# Substitutions in a minibinder against a peptidase C39-like domain

The target is the Peptidase C39-like domain-containing protein from Nocardioides; the sequence shown may be one domain of it.

Target sequence: MNPWDQPLRQPNQQTCGAAVLVVARMLNDPAYRDRVATVDDFRDETLAMHRRTTSGVDVLGRLQLPWPRALGTPPWAVANQMTGSSGAQGATYAPHLVTPWRRTDALEQIKSAADAGHVVPLFVGSRWLPRHVVLVLDADLTVYDPARGVRDRIEPDRFVEGDVSVSGWSRPWFTVLPD

Starting binder sequence: NYAEELAEEFRILMALLRIAMEKEARDDEDDENLGIALKIAMFNVMRTMKRLQEELAEERRRRRR

Co-folded model of the target and the binder:
């Protein structure tokens, strides 16, 4: 289905990263988009993605202390799934930490990736923690926000100031960029 | 070795995450040093993961020769 014809809300607060990944795959893979035919299909795919990206949080395949479920999908799991779903583009995605002194550089990197036709997961949160994930769709900073299931926009100046104002979250934390 | 570095860095990250989650939940006073430490710990884990992945990929290529 077309992801913009109806709200595609995350099933719960822990699945924002998973919802972003499902939408990103729908945008990159027309056959997959056609298989996600209903909102119920989207919900099922998102829950499956969440299980896939949060099981075995040890990147080396060893038993690991649990990743806090309240923080959702970790940025390295998002990068791995984006790499696997990049299709014919063959892009390798990696997570990048956004520090206060590098927000302008991070914004420019997002815009450059979007101009090249890539979508970019963006982690946002409080001053303490990354709490939410959105998907940057274009260089104007149109984003898919899974909390509302719809598109929104981030003002570039507010991104640089550390006040992105997306679903009540202000601080950019990670970008997941094609390298 | 990178695997030992990663294990240590991950333990530090998990300890800081627990503290940050407690402070956020309690709406405690802003602690800039904790915020910086948390960002550094996350950066270290991500950097060491990448280095370990690169090392393992190189080792696999050498073994196929």

Every structure and every outcome below is a computational prediction, judged at the modelled interface, and none has been measured.

## E24Q and E29M

Problem: The parent sequence is the starting design. E24Q falls in binder helix 1 and E29M in the loop that follows. How would this pair of substitutions change the interaction with the target?

Solution: It is predicted to weaken it. In the parent sequence, binder Glu24 hydrogen-bonds to the target's Ser126, pairs its charge with Arg131 and lies against Trp128 and Leu129. Binder Glu29 only grazes Trp128. The mutant has no reliably predicted placement, so its new contacts can't be read. Gln24 is polar but uncharged, and losing the charge pair with Arg131 may contribute, though the two substitutions aren't separated. The parent sequence stays.

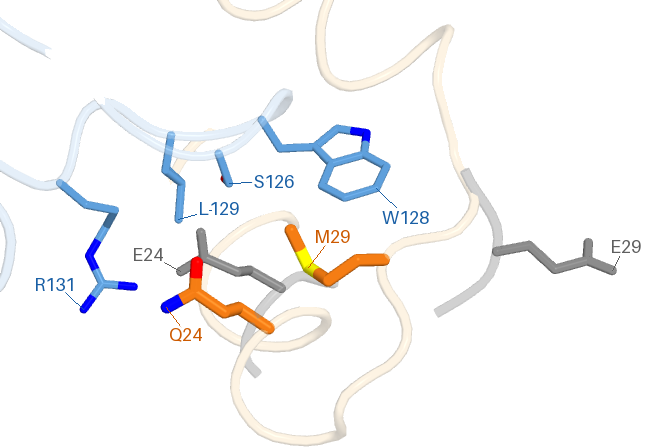
Close-up of E24Q and E29M, with the old side chains gray, the new ones orange and the target's Ser126, Trp128, Leu129 and Arg131 blue. These views use one predicted model apiece and draw its polar contacts as dashes; the discussion ignores those that don't recur across predictions.

## M14F, M21R and F43W

Problem: M14F and M21R are in helix 1, and F43W is in helix 2. Is this triple mutant a stronger or weaker binder than the parent sequence, still the starting design?

Solution: Weaker, by prediction. Before the change, binder Met14 covers the target's Trp67 and Pro68, Met21 rests on Leu129, and Phe43 lightly meets Leu97. Afterward the model finds no dependable arrangement. M21R puts a positive charge where a nonpolar side chain met Leu129, which may be unfavorable, but the trial can't assign blame among the three. The parent sequence is unchanged.

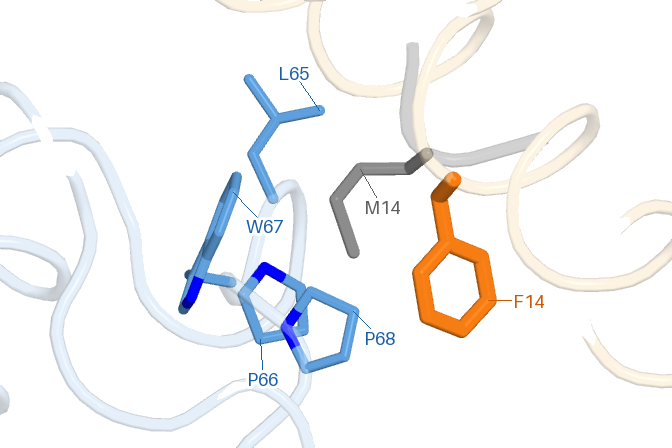
Close-up of M14F beside the target's Leu65, Pro66, Trp67 and Pro68.

## E24Y, F43M and M49L

Problem: E24Y is in helix 1; F43M and M49L are in helix 2. Indicate whether the three together raise, lower or preserve predicted binding to the target.

Solution: They lower it. The parent's Glu24 contacts the target's Ser126, Trp128, Leu129 and Arg131, while binder Met49 packs against Val59 and Trp76 and Phe43 touches Leu97 only lightly. None of these contacts can be confirmed in the mutant, whose position on the target is uncertain. Tyr24 is aromatic but carries no negative charge for Arg131, a possible part of the loss. The starting design remains the parent sequence.

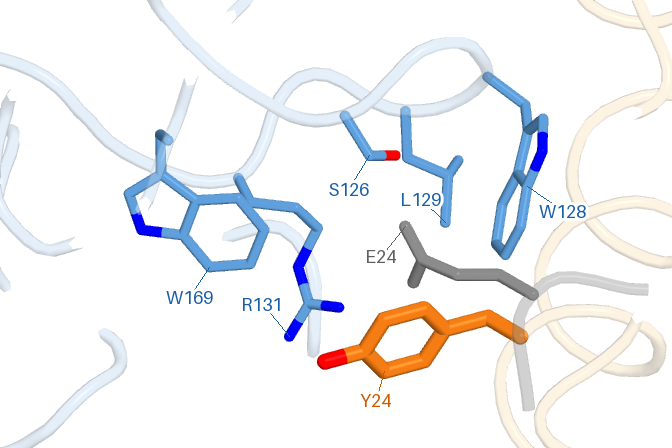
Close-up of E24Y with the target's Ser126, Trp128, Leu129, Arg131 and Trp169.

## L17V

Problem: This single substitution shortens a nonpolar side chain in helix 1. Determine whether predicted binding rises after L17V.

Solution: No, it stays about flat. Binder Leu17 packs against the target's Trp67, Pro68 and Leu71; Val17 keeps Leu71, gives up the other two and gains Leu129. Elsewhere, Glu24 loses its contact with Leu129 and Asp30 its salt bridge with Arg127. Val17 is still nonpolar, which may help explain why the smaller side chain is tolerated. The mutant isn't carried forward.

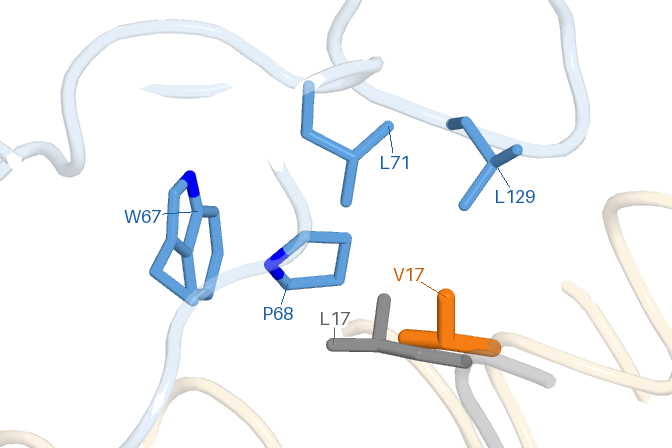
Close-up of L17V with the target's Trp67, Pro68, Leu71 and Leu129.

## M14F and I40E

Problem: M14F returns in helix 1, now paired with I40E in helix 2. Would this mutant hurt the binder's predicted grip on the target?

Solution: No, the grip should hold about steady. Met14 contacts the target's Trp67 and Pro68, whereas Phe14 keeps only Pro68. Position 40 has no lasting target contact before or after, so the new negative charge there has no visible partner. Phe14 remains nonpolar, consistent with a modest effect, although the pair is tested only together. The starting design is still the parent sequence.

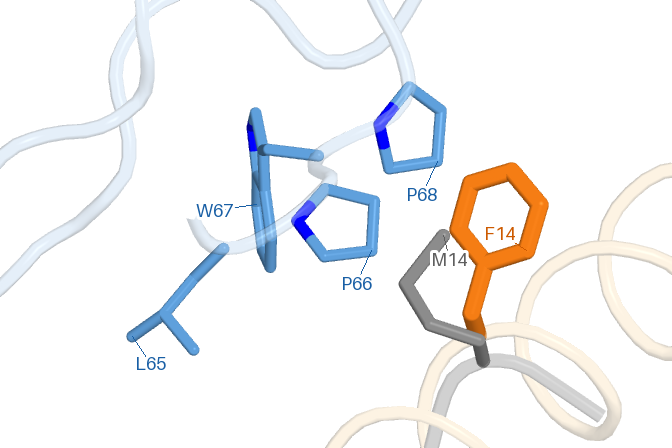
Close-up of M14F, from the mutant that also carries I40E, with the target's Leu65, Pro66, Trp67 and Pro68.

## D30N

Problem: D30N removes a negative charge from the loop between the helices. How would it change the predicted interaction with the target?

Solution: It likely wouldn't change it much. Binder Asp30 forms a salt bridge with the target's Arg127; Asn30 loses it and makes only slight contact with Arg127 and Trp128. The near-equal result suggests that this charge pair adds little to the prediction. The parent sequence keeps Asp30.

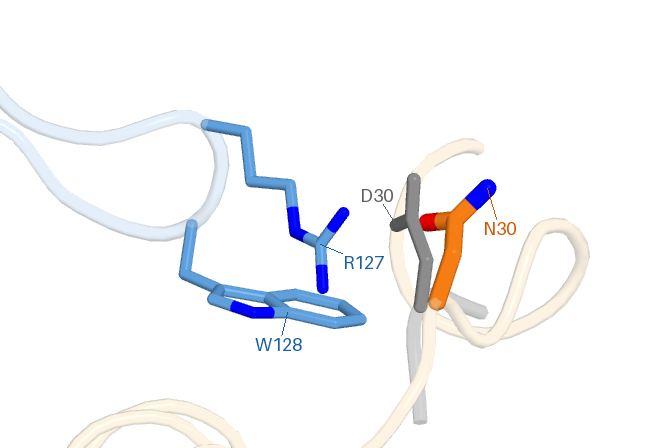
Close-up of D30N with the target's Arg127 and Trp128.

## K39G

Problem: K39G strips the side chain from a helix 2 position. Is the mutant predicted to be a stronger or weaker binder than the parent sequence?

Solution: Neither; it is about on par. Binder Lys39 lies against the target's Trp173, while Gly39 has only a faint contact with Leu97. Binder Met42 also loses Trp173. Glycine has no side chain to replace the lost contact, yet the ranking hardly moves, and the contacts don't explain why. Lys39 stays in the parent sequence.

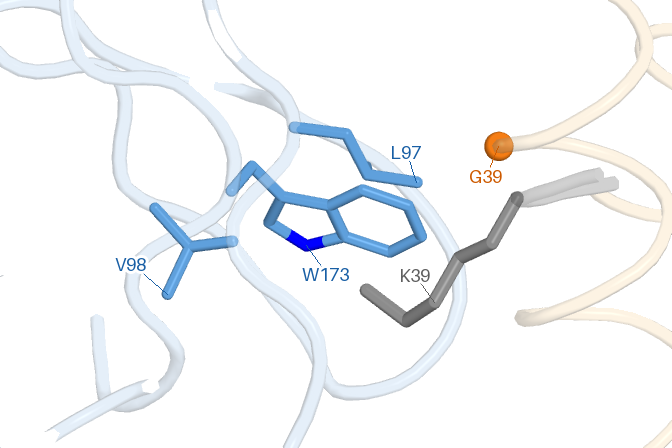
Close-up of K39G with the target's Leu97, Val98 and Trp173.

## L6A, F10L and E29N

Problem: L6A and F10L are in helix 1, and E29N is in the following loop. Indicate whether this mutant raises, lowers or preserves predicted binding.

Solution: It lowers it. Binder Leu6 packs against the target's Val59 and Leu60, and Phe10 against Leu65 and Trp76; Glu29 barely reaches Trp128. The mutant yields no trustworthy docked position. Ala6 and Leu10 are smaller than the side chains they replace, so lost nonpolar contact is a plausible cause, but no substitution is isolated. The parent sequence is retained.

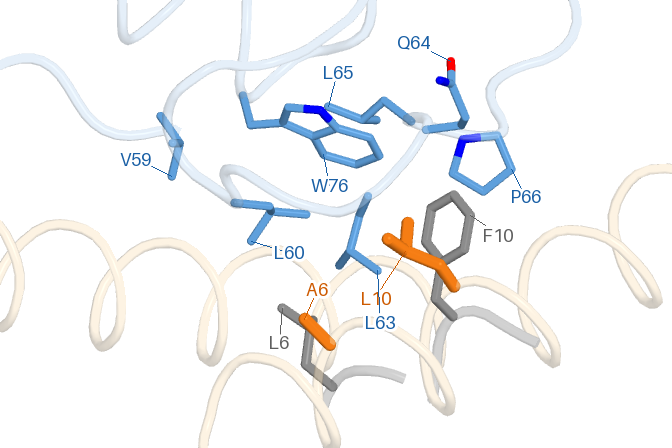
Close-up of L6A and F10L with the target's Val59, Leu60, Leu63, Gln64, Leu65, Pro66 and Trp76.

## E24R

Problem: E24R reverses the charge at one helix 1 position. Determine whether predicted binding rises after this substitution alone.

Solution: No, it falls. Glu24 hydrogen-bonds to the target's Ser126, forms a salt bridge with Arg131 and touches Trp128 and Leu129. With Arg24, the complex is no longer placed with confidence. Arginine near Arg131 would bring like charges together, a likely reason for the loss. Here the effect belongs to position 24 itself, and the parent sequence keeps Glu24.

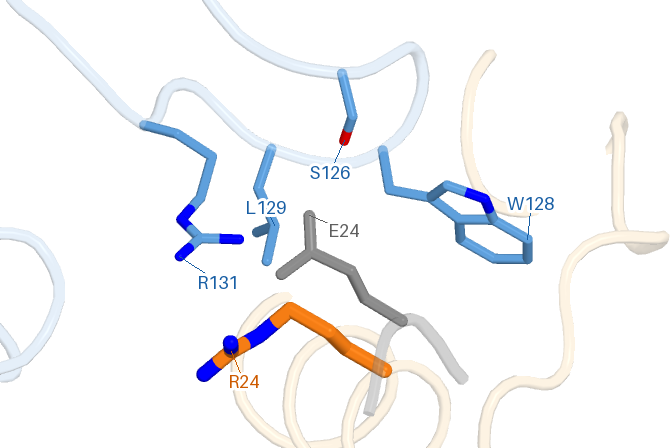
Close-up of E24R with the target's Ser126, Trp128, Leu129 and Arg131.

## L34M

Problem: L34M exchanges one nonpolar side chain for another in helix 2. Would it hurt the binder's predicted grip on the target?

Solution: No, binding should hold about steady. Leu34 and Met34 both pack against the target's Trp128. Binder Lys39 gains a hydrogen bond to the backbone of Val98, while Met49 loses Val59. Preserved nonpolar contact with Trp128 probably accounts for the small effect. The starting design remains the parent sequence.

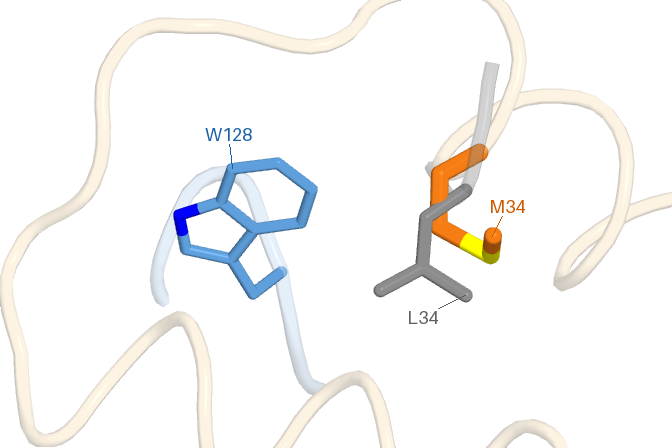
Close-up of L34M with the target's Trp128.

## A3L, D30E and M46F

Problem: A3L is in helix 1, D30E in the loop and M46F in helix 2. How would the three substitutions change the predicted interaction?

Solution: They likely wouldn't change it much. Residue 3 has no steady contact in either version. Glu30 still touches the target's Arg127 but loses the salt bridge, while binder Asp27 gains one there. Met46 contacts Trp76, Pro95, Leu97 and Phe174; Phe46 swaps Leu97 for Pro75. Met49 trades Val59 for Leu65. Phe46 remains nonpolar, which may help preserve this patch. None of the three is carried forward.

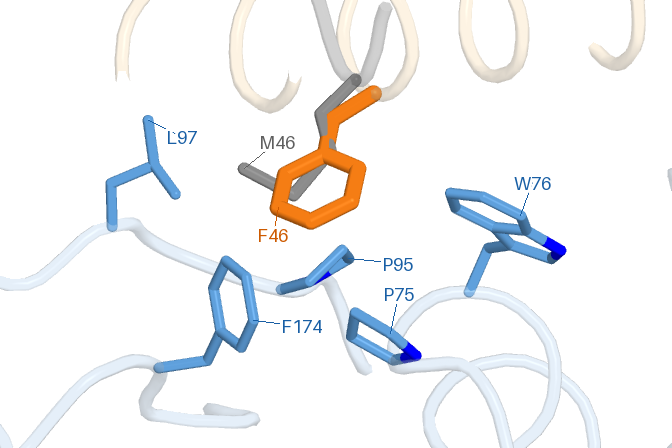
Close-up of M46F with the target's Pro75, Trp76, Pro95, Leu97 and Phe174.

## E24M and D30R

Problem: E24M is in helix 1 and D30R in the loop; both remove a negative charge. Is this mutant a stronger or weaker predicted binder than the parent sequence?

Solution: Weaker, and by a large margin. The parent's Glu24 pairs with the target's Arg131 and Asp30 with Arg127. The mutant's placement is too uncertain to show replacements. Met24 can't form a charge pair, and Arg30 would be positive near Arg127, so lost attraction and added repulsion may both matter. Their shares are unresolved. The parent sequence stands.

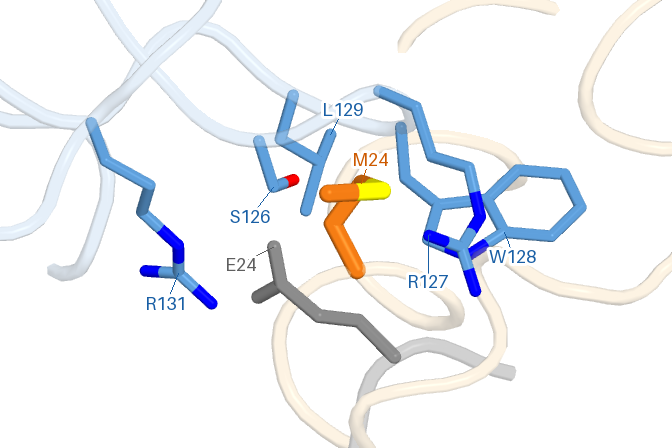
Close-up of E24M, the mutant laid onto the earlier design's pose, with the target's Ser126, Arg127, Trp128, Leu129 and Arg131.

## L17R and M49Q

Problem: L17R is in helix 1 and M49Q in helix 2, each replacing a nonpolar side chain with a polar one. Indicate whether the pair raises, lowers or preserves predicted binding.

Solution: It roughly preserves it. Arg17 keeps the target's Leu71 but loses Trp67 and Pro68, and sits near the like-charged Arg131. Met49 leaves Val59 and Trp76; Gln49 meets Gln64 and Leu65 and hydrogen-bonds to the backbone of Leu65.

The binder also shifts. Leu13 gains Trp67, Leu38 gains Leu129, and Lys39 gains a hydrogen bond to Val98's backbone, while Met14 loses Pro68 and Met42 loses Pro130 and Trp173. These gains may offset the losses. The parent sequence is still the starting design.

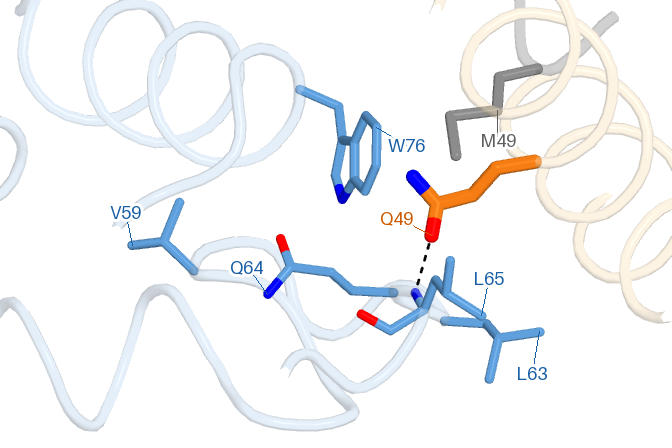
Close-up of M49Q with the target's Val59, Leu63, Gln64, Leu65 and Trp76.

## F10Y

Problem: F10Y adds a hydroxyl group to an aromatic side chain in helix 1. Determine whether predicted binding rises after this substitution.

Solution: Yes, it rises. Phe10 packs against the target's Leu65 and Trp76. Tyr10 keeps Leu65, exchanges Trp76 for Pro66 and hydrogen-bonds to Pro66's backbone. Elsewhere, Asp27 gains a salt bridge with Arg127, Gln53 a hydrogen bond to Leu63's backbone, and Met49 trades Val59 for Leu65. Tyrosine's mix of aromatic and polar character plausibly suits this site. F10Y is carried forward into a new parent sequence.

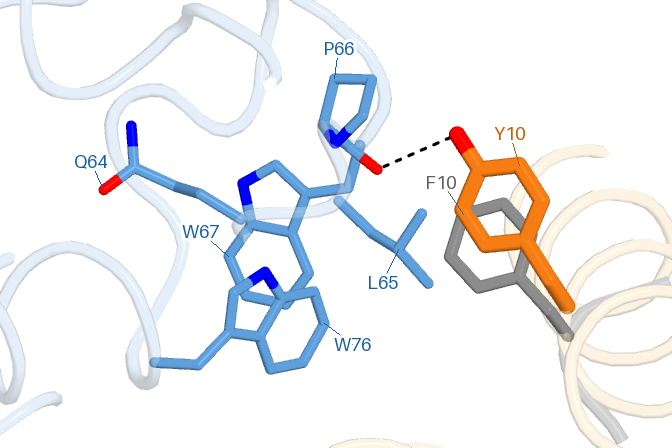
Close-up of F10Y with the target's Gln64, Leu65, Pro66, Trp67 and Trp76.

## K23A and G35A

Problem: Starting from the parent sequence with F10Y, K23A shortens a helix 1 side chain and G35A adds a methyl group in helix 2. Would this mutant hurt the predicted grip?

Solution: No, it would improve it. Lys23 and Ala23 both contact the target's Trp128. Gly35 has no steady contact, but Ala35 meets Arg127 and Trp128.

The binder shifts as well: Glu24 gains packing on Ser126, and Glu32 gains salt bridges with Arg127 and Arg171. Met14 loses Trp67, Met21 loses Pro68, and Asp27 loses its Arg127 bridge. Small nonpolar side chains may suit the Trp128 surface, though credit can't be divided. Both substitutions join F10Y in the parent sequence.

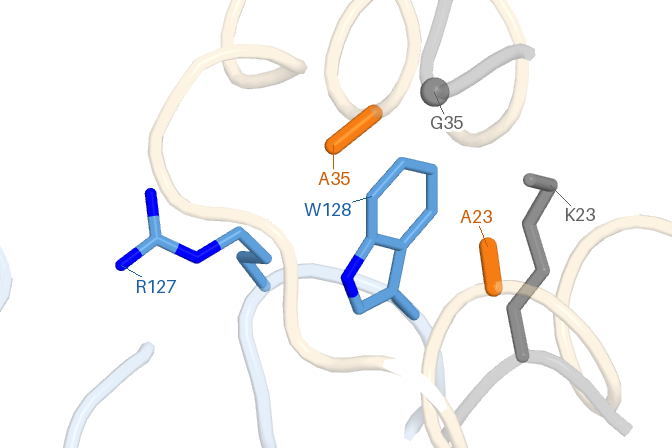
Close-up of K23A and G35A with the target's Arg127 and Trp128.

## M21A, F43W and R60H

Problem: The parent sequence now carries F10Y, K23A and G35A. M21A is in helix 1; F43W and R60H are in helix 2. How would they change the predicted interaction together?

Solution: They would strengthen it. Phe43 already contacts the target's Trp76, His96, Leu97 and Phe174; Trp43 keeps all four and adds Pro95. Met21 packs against Leu129, which Ala21 only skims, and Glu24 also loses Leu129. Arg60 gives up a hydrogen bond to Val59's backbone and packing on Leu60, and His60 has no lasting contact. Tryptophan's larger aromatic surface may outweigh these losses, but the trial doesn't isolate it. All three substitutions are carried forward.

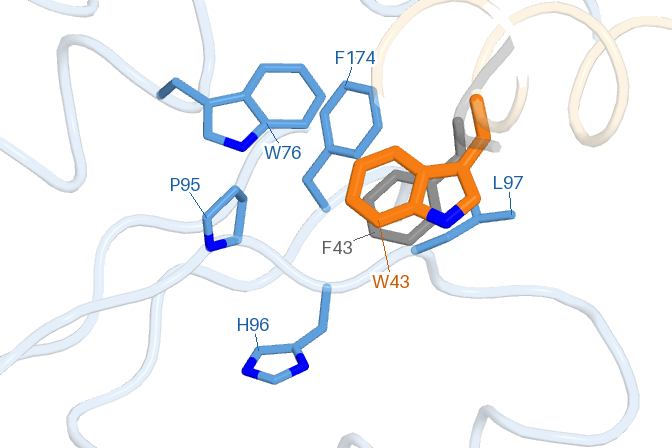
Close-up of F43W with the target's Trp76, Pro95, His96, Leu97 and Phe174.

## The best design

This last mutant is the overall best, and it is predicted to be far better than the starting design. It combines F10Y, K23A, G35A, M21A, F43W and R60H.

Final binder sequence: NYAEELAEEYRILMALLRIAAEAEARDDEDDENLAIALKIAMWNVMRTMKRLQEELAEEHRRRRR

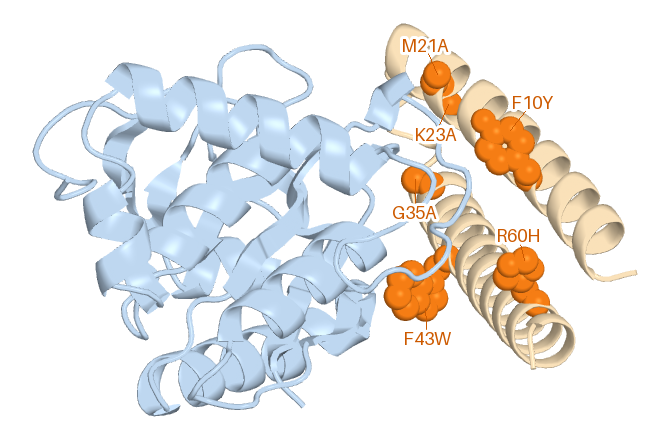
The whole final complex, with the target pale blue, the binder pale orange and the side chains that differ from the start shown as orange spheres.

## What this target wants from a binder

The predictions favor a negatively charged side chain at binder position 24, facing the target's Ser126 and Arg131. Glutamine, tyrosine, arginine and methionine all appear in weaker mutants, and arginine fails there alone. Charge at position 30 matters less: asparagine is tolerated, while arginine appears only in a mutant with a second harmful candidate, E24M.

At position 10, the predictions favor tyrosine, which can meet Leu65 and Pro66 and hydrogen-bond to the backbone. At position 43, a broad aromatic side chain suits the patch formed by Trp76, Pro95, His96, Leu97 and Phe174. That support is provisional, because F43W appears in both a weaker and a stronger combination.

Near Trp128, small nonpolar side chains at positions 23 and 35 look favorable as a pair, and leucine or methionine serves at 34. Positions 14, 17, 46 and 49 tolerate some changes, so their exact side chains seem less critical. The clearest thing to avoid is positive charge at position 24; removing several established contacts at once also carries risk.